# A minibinder for a DUF1090 protein

The target was a DUF1090 domain-containing protein from Pseudomonadales.

Target sequence: MKIVVAMTLLSLVTGLAHAQESCASKEADILRQLEHAREQGNAGRIGGLETALGKVRAHCTDEVLQTERQEEIDEAREEVREREADLQEALRDGDSKKIEKRERKLAEAREALREILKD

Starting binder sequence: NKIKKLYKKIKKLLKSIKGKSRKKQRRLLRKLKRLIKRIQREANDPKEKKIAASVAQDYQVIKYALFP

In silico complex, binder last:
């Protein structure tokens, strides 16, 4: 009974891991890119990807990925709030060039957050 | 000209990222991802597409080296 419960939970986690970035999916992506770099004969990329592969195999855990992802989300949200404050400053100043620039920077920060949340 | 400007900006950021704090590296990677998507979207002819692919591959290598 305990073994069956553990196997069931593992199956659910495995299914969710395929939908989300995992250490296994990161390793698979590195291996795919390494294949492309070798076909190109690009020694610099090969070396960089081999180094990254070694680090993933040695140090990647789902806990580390979850912590890093949460920090990335929090930092991206902070950046959006900073760009919102920058735009409010520009609106108070009434400088049309500054407003346009701050709007563009805010849109960039929001897009970055959207992409992170989608990953 | 637009592709050339994007390429130069991407390469400059890739060159500068290794010496930054972890928080600044995450911020730069967010900016780089956006610029990579833009150069890929705007590249039209085979030469431009090759340039866009090259910087996209460089970005992936550095991303995995910094955040394995």
């Amino acid at each position: 009974m305990k073994i069956v419960v553990a196997m069931t939970l593992l199956s659910l986690v495995t299914g969710l891991a395929h939908a989300q970035e995992s250490c296994a999916s990161k390793e698979a992506d590195i291996l795919r890119q390494l294949e492309h770099a070798r076909e190109q004969g690009n020694a610099g990329r090969i070396g960089g990807l081999e180094t990254a592969l070694g680090k993933v195999r040695a140090h990647c855990t789902d806990e580390v990925l979850q912590t890093e992802r949460q920090e990335e989300i929090d930092e991206a949200r902070e950046e959006v709030r900073e760009r919102e404050a920058d735009l409010q400053e520009a609106l108070r100043d009434g400088d049309s060039k500054k407003i346009e620039k701050r709007e563009r920077k805010l849109a960039e920060a929001r897009e970055a957050l959207r992409e992170i949340l989608k990953d | 000209n637009k592709i050339k400007k994007l390429y130069k900006k991407i390469k400059k950021l890739l060159k500068s990222i290794k010496g930054k704090s972890r928080k600044k590296q995450r911020r730069l990677l967010r900016k780089l991802k956006r610029l990579i998507k833009r150069i890929q979207r705007e590249a039209n002819d085979p030469k431009e597409k090759k340039i866009a692919a090259s910087v996209a591959q460089d970005y992936q290598v550095i991303k995995y080296a910094l955040f394995p």

All structures and binding outcomes described here were predicted by computation, and none was measured in an experiment.

## The third helix and C-terminal tail

The first mutant, Y64E, ranked far worse than the starting design, which remained the baseline. On the binder's third helix, Y64 had rested against target K26, D29 and I30 and formed a hydrogen bond with D29. The mutant could not be placed reliably on the target, so its contacts were unknown. Glutamate plausibly removed a useful packing surface while bringing a negative charge close to that aspartate.

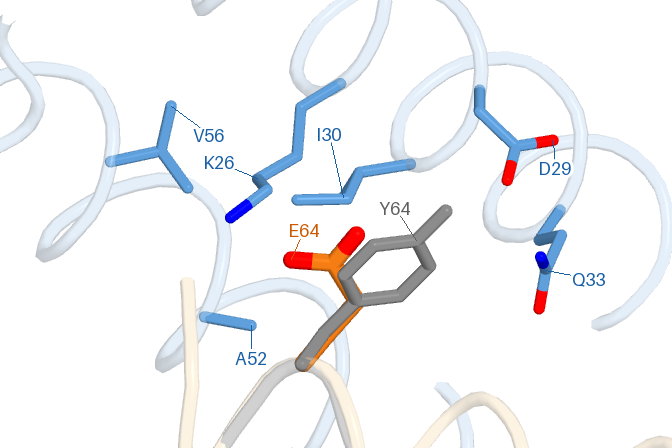
Y64E overlaid on the earlier design's pose, with the old side chain in gray, the new one in orange and target residues, including K26, D29 and I30, in blue. Only one of the repeated predictions is pictured each time, with dashes for its possible hydrogen bonds; only those that persist from model to model count as bonds in the text.

V61T, about one turn earlier in the helix, improved predicted binding and was carried forward. Threonine resembles valine in shape but replaces a methyl group with a hydroxyl, and both lay against target G48 and L49. Backbone hydrogen bonds from binder S54 to target R45 and from binder A65 to target K55 disappeared, so the contacts did not explain the gain.

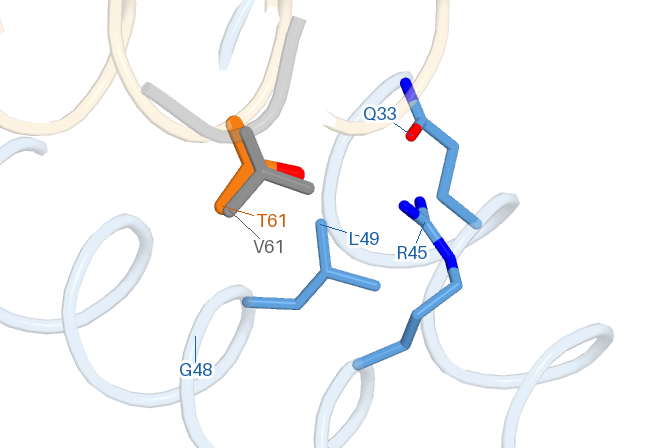
V61T beside target R45, G48 and L49.

The predicted effect of Y64F was strongly negative. Phenylalanine kept the ring against target D29 and I30, but it lacked the hydroxyl for the hydrogen bond to D29 and also lost the packing against target K26. This suggested that an aromatic ring suited the site much better when it carried a polar anchor.

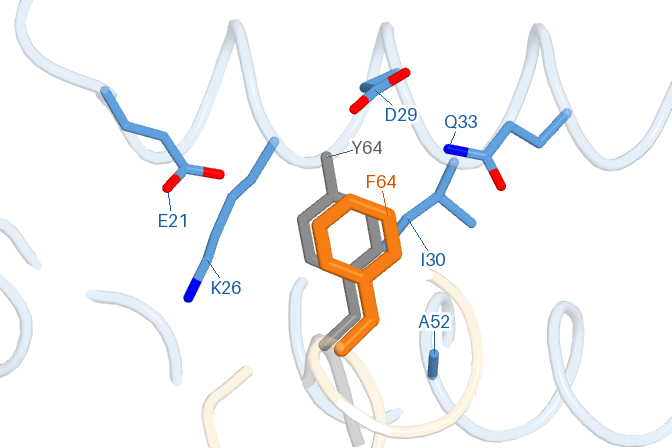
Y64F with target K26, D29 and I30.

Q57E, also on the third helix, underperformed the baseline in silico. Glutamine had both leaned on target R45 and hydrogen-bonded to it. Glutamate stayed against the arginine but bonded to target H36 instead, and no salt bridge formed despite the complementary charges. Elsewhere, binder T61 lost touch with target L49, while binder A65 recovered its backbone bond to target K55.

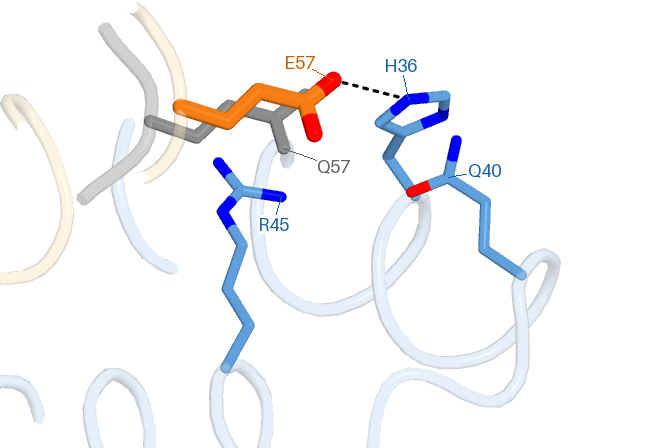
Q57E among target H36, Q40 and R45.

In the binder's C-terminal loop, F67N greatly reduced predicted binding. The backbone hydrogen bond to target K26 survived, but the smaller, polar asparagine did not reproduce the ring's contact with target E68. Neighboring binder P68 also lost its packing against target V56, although binder A65 again bonded to target K55. The phenyl ring may have helped to seat the whole tail.

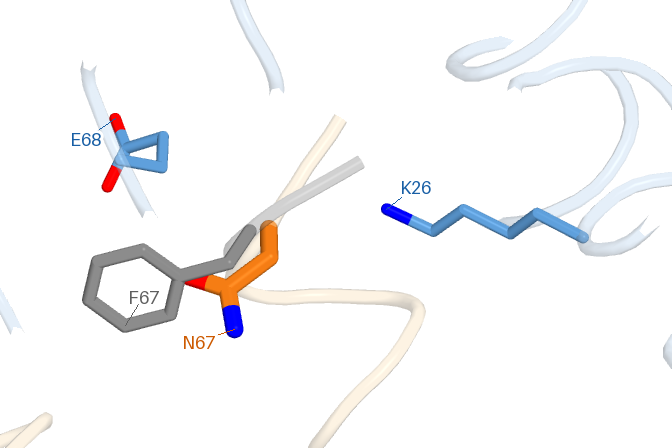
F67N near target K26 and E68.

A65M, late in the third helix, was computed to be favorable and joined V61T in the baseline. Alanine had only grazed target A52 and K55, whereas methionine reached far enough to settle against target T51 and A52. Its flexible, nonpolar side chain probably filled space along the target helix that a methyl group had left open.

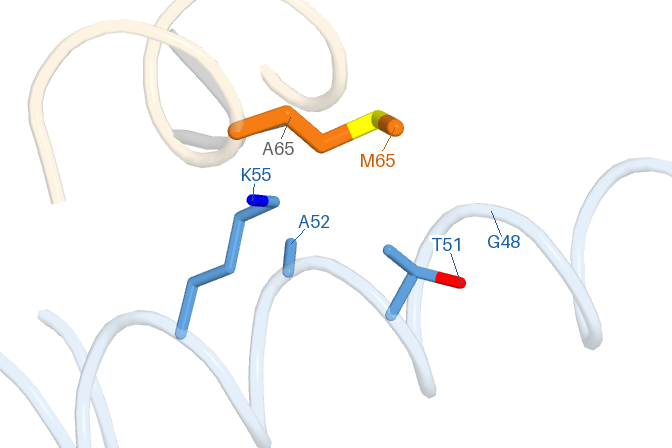
A65M facing target G48, T51, A52 and K55.

On the V61T+A65M baseline, Y64L left predicted binding essentially unchanged and was not kept. Of the tyrosine's partners, leucine retained only target I30. The surroundings also shifted: binder T61 gained packing and a hydrogen bond with target R45, while binder S54, M65 and F67 lost contacts. The bond to target D29 was therefore dispensable in this setting, perhaps because leucine allowed a compensating rearrangement that phenylalanine had not, although the two were tested on different baselines.

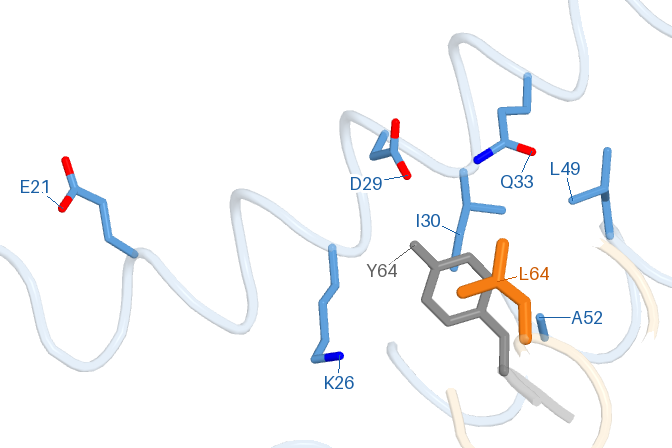
Y64L with target K26, D29, I30 and L49.

Q57D ranked worse than the baseline. Aspartate remained against target R45 and replaced the glutamine's hydrogen bond with a salt bridge, and binder M65 gained a backbone bond to target K55. These apparent gains did not account for the result. One possibility is that the ion pair failed to repay the cost of stripping water from a short, charged side chain.

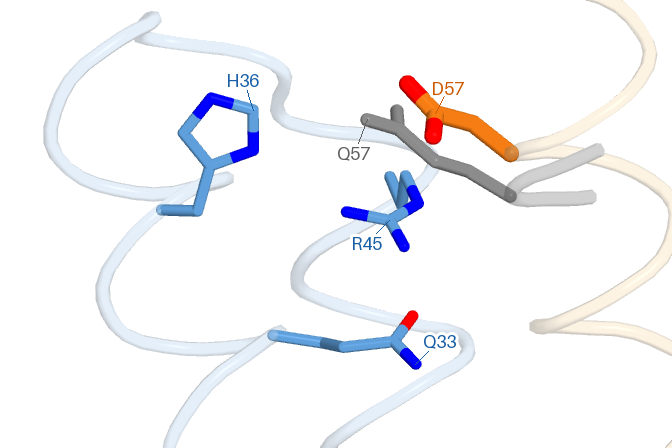
Q57D beside target Q33, H36 and R45.

## The second helix and the acidic face

R30H, on the binder's second helix, made no appreciable difference to the ranking, and the baseline stood. Arginine had touched target A76 and formed a salt bridge with target E79. Histidine instead hydrogen-bonded to target E72 and nestled against it and target I116. Binder R27 and R34 lost their salt bridges to target E82 and E108, respectively, so the new contacts may have roughly offset the lost charge pairing.

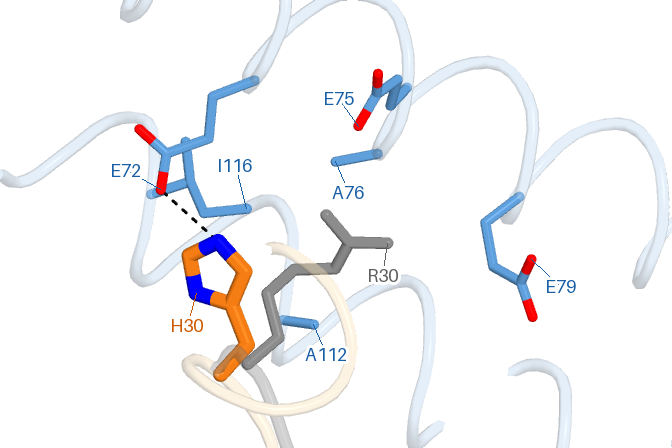
R30H among target E72, A76, E79 and I116.

The charge reversal R27E, a turn earlier, was likewise computed to be neutral and was set aside. Arginine had paired with target E82 but also sat near the positively charged target R83, while glutamate found no lasting partner. Binder R30 and R34 lost their salt bridges as well. Such ion pairs seemed to contribute little overall, though relief of the repulsion from target R83 could have masked a cost.

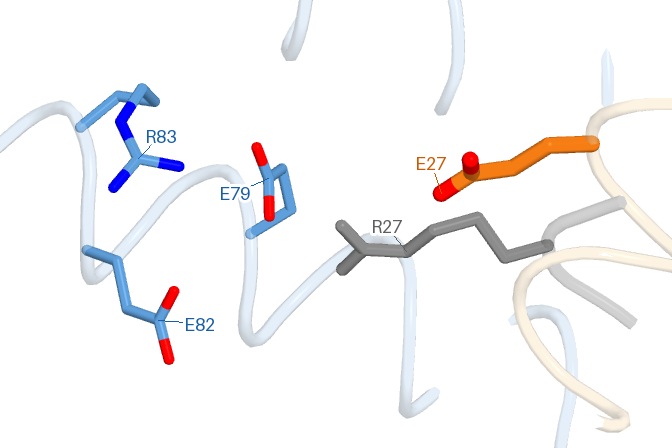
R27E opposite target E79, E82 and R83.

## Around target R45 and K26

Back on the third helix, Q57W reduced predicted binding. The broad indole spread across target Q33, H36 and R45, and binder Y64 gained a hydrogen bond to target E21, but the glutamine's hydrogen bond to R45 was gone. Wider contact was apparently a poor substitute for that polar interaction.

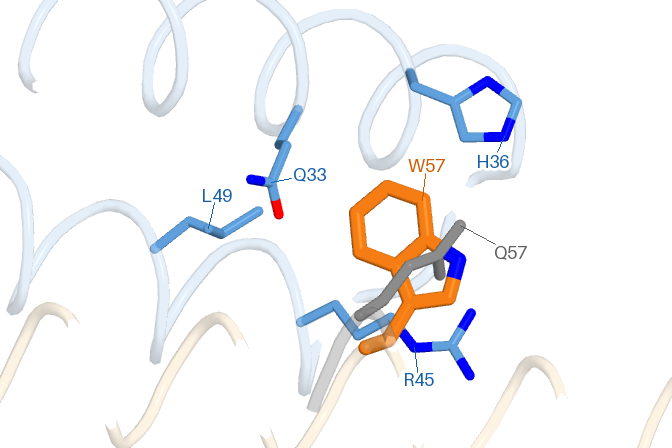
Q57W with target Q33, H36, R45 and L49.

F67Q was computed to be unfavorable. Glutamine gave up the tail's packing against target E68, instead touching and hydrogen-bonding to target K26 and making a backbone bond to target K55. Among other shifts, binder D58 lost its salt bridge to target R45 and binder M65 lost contact with target T51. As with asparagine, an amide seemed unable to stand in for the ring, even with new hydrogen bonds.

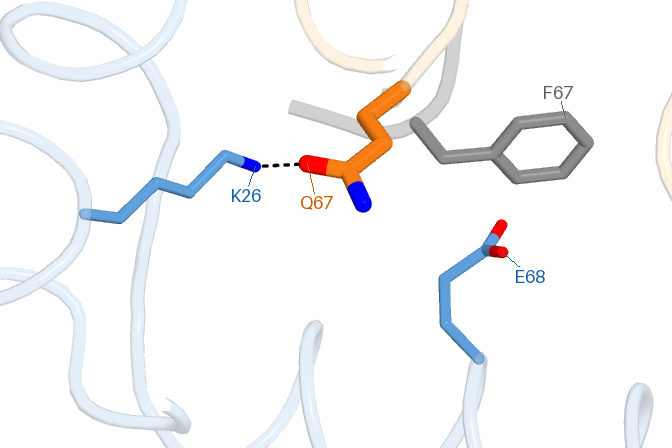
F67Q beside target K26 and E68.

Q57E, tried again with M65 now present in the binder, ranked worse than the baseline. This time glutamate formed a salt bridge with target R45 in addition to lying against it and bonding to target H36. Backbone hydrogen bonds were gained elsewhere, but binder M65 lost its packing with target T51 and A52, as did binder F67 with target E68. The charge pair may have come at the expense of the fit further along the binder.

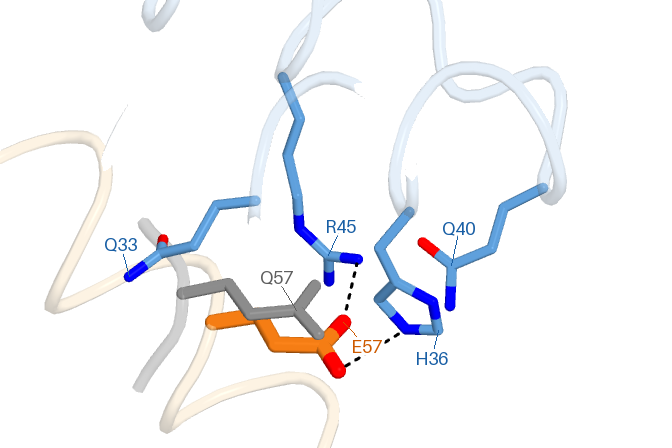
Q57E near target Q33, H36, Q40 and R45.

Enlarging the tail's ring with F67W had a negative predicted effect. Tryptophan preserved both the backbone bond to target K26 and the contact with target E68, so the local interactions offered no explanation. The losses lay on the second helix, where binder R26 and R34 gave up salt bridges to target E68 and E108, and binder R30 no longer touched target A76. The extra bulk might have altered how that helix sat.

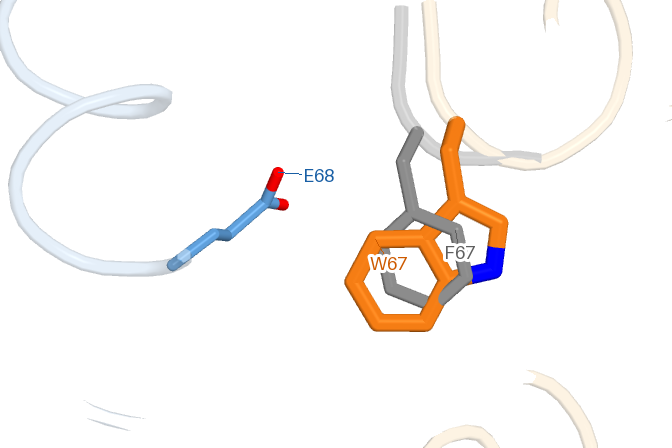
F67W next to target E68.

Y64E, repeated on the V61T+A65M baseline, underperformed by a wide margin in silico. The tyrosine's contacts with target K26, D29 and I30 again gave way to a complex too uncertain to interpret. Since leucine had been tolerated on this same baseline, the likely problem was a carboxylate at a partly nonpolar site beside target D29.

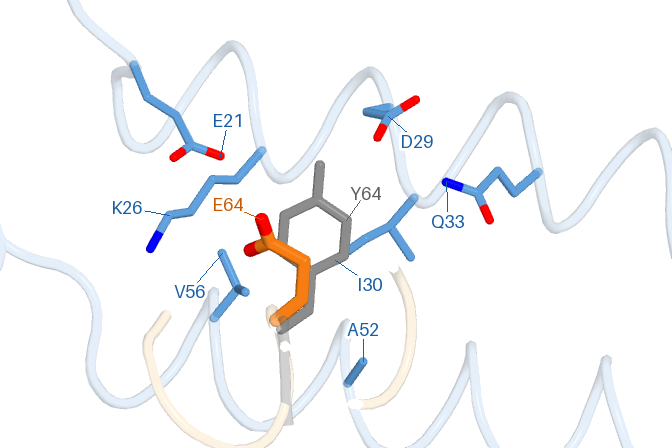
Y64E overlaid on the earlier design's pose, with target E21, K26, D29 and I30.

## Along the target's glutamates

R26W, on the second helix, outperformed the baseline in silico and was retained. Arginine had formed salt bridges with target E68, E71 and E75. Tryptophan lay across those same residues and target E72, and it hydrogen-bonded to E71. Nearby, binder R22 switched its salt bridge from target E68 to E71, and binder R27 gained one with target E75. Glutamates have nonpolar methylene groups beneath their charged tips, and the indole probably benefited from covering these while neighboring arginines paired with the charges.

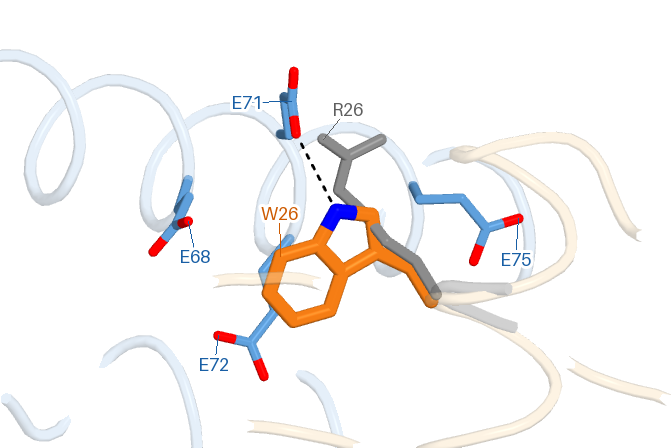
R26W against target E68, E71, E72 and E75.

Further along that helix, K37H ranked about level with the new baseline and was not adopted. Lysine had formed a salt bridge with target E115, whereas the shorter, mostly uncharged histidine made no persistent contact. Binder R27 gained a salt bridge to target E79, which may have compensated, or the original pair may simply have mattered little.

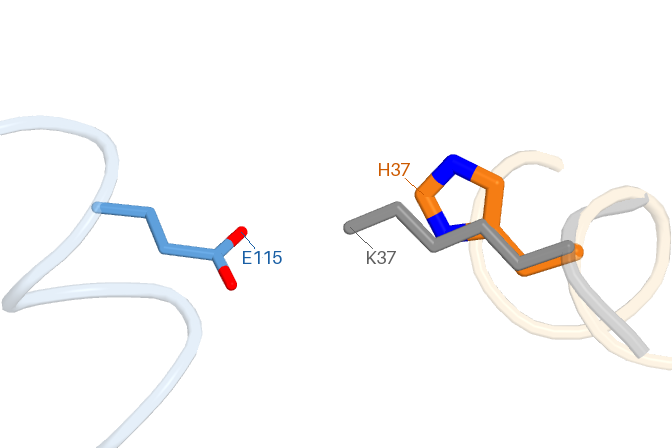
K37H near target E115.

## The interface as a whole

The best design was R26W+V61T+A65M, which ranked far better than the starting binder and had a confidently predicted interface.

Final binder sequence: NKIKKLYKKIKKLLKSIKGKSRKKQWRLLRKLKRLIKRIQREANDPKEKKIAASVAQDYQTIKYMLFP

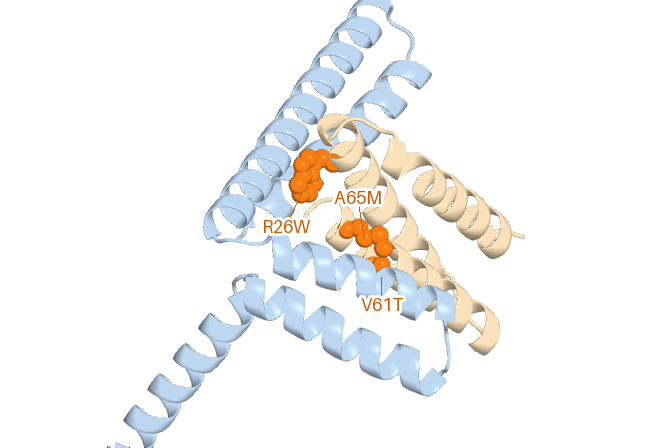
The final complex, with the target in pale blue, the binder in pale orange and the side chains changed by R26W+V61T+A65M as orange spheres.

Against this target, the predictions favored well-fitted packing over added charge pairs. On the binder's third helix, they preferred threonine to valine at position 61, against target G48 and L49, and methionine to alanine at position 65, over target G48, T51 and A52. Binder position 57 did best with a neutral glutamine hydrogen-bonded to target R45, which already had an acidic partner in binder D58. Binder position 64 accepted tyrosine or leucine against target I30, and position 67 in the tail did best with phenylalanine against target E68.

On the second helix, the predictions favored tryptophan at binder position 26, lying across the target's glutamates with basic residues around it. Binder positions 27, 30 and 37 were more forgiving, each tolerating the one replacement tried. The changes to avoid, as computed, were above all glutamate or phenylalanine at binder position 64 and asparagine at 67, followed by glutamine or tryptophan at 67 and acidic residues or tryptophan at 57.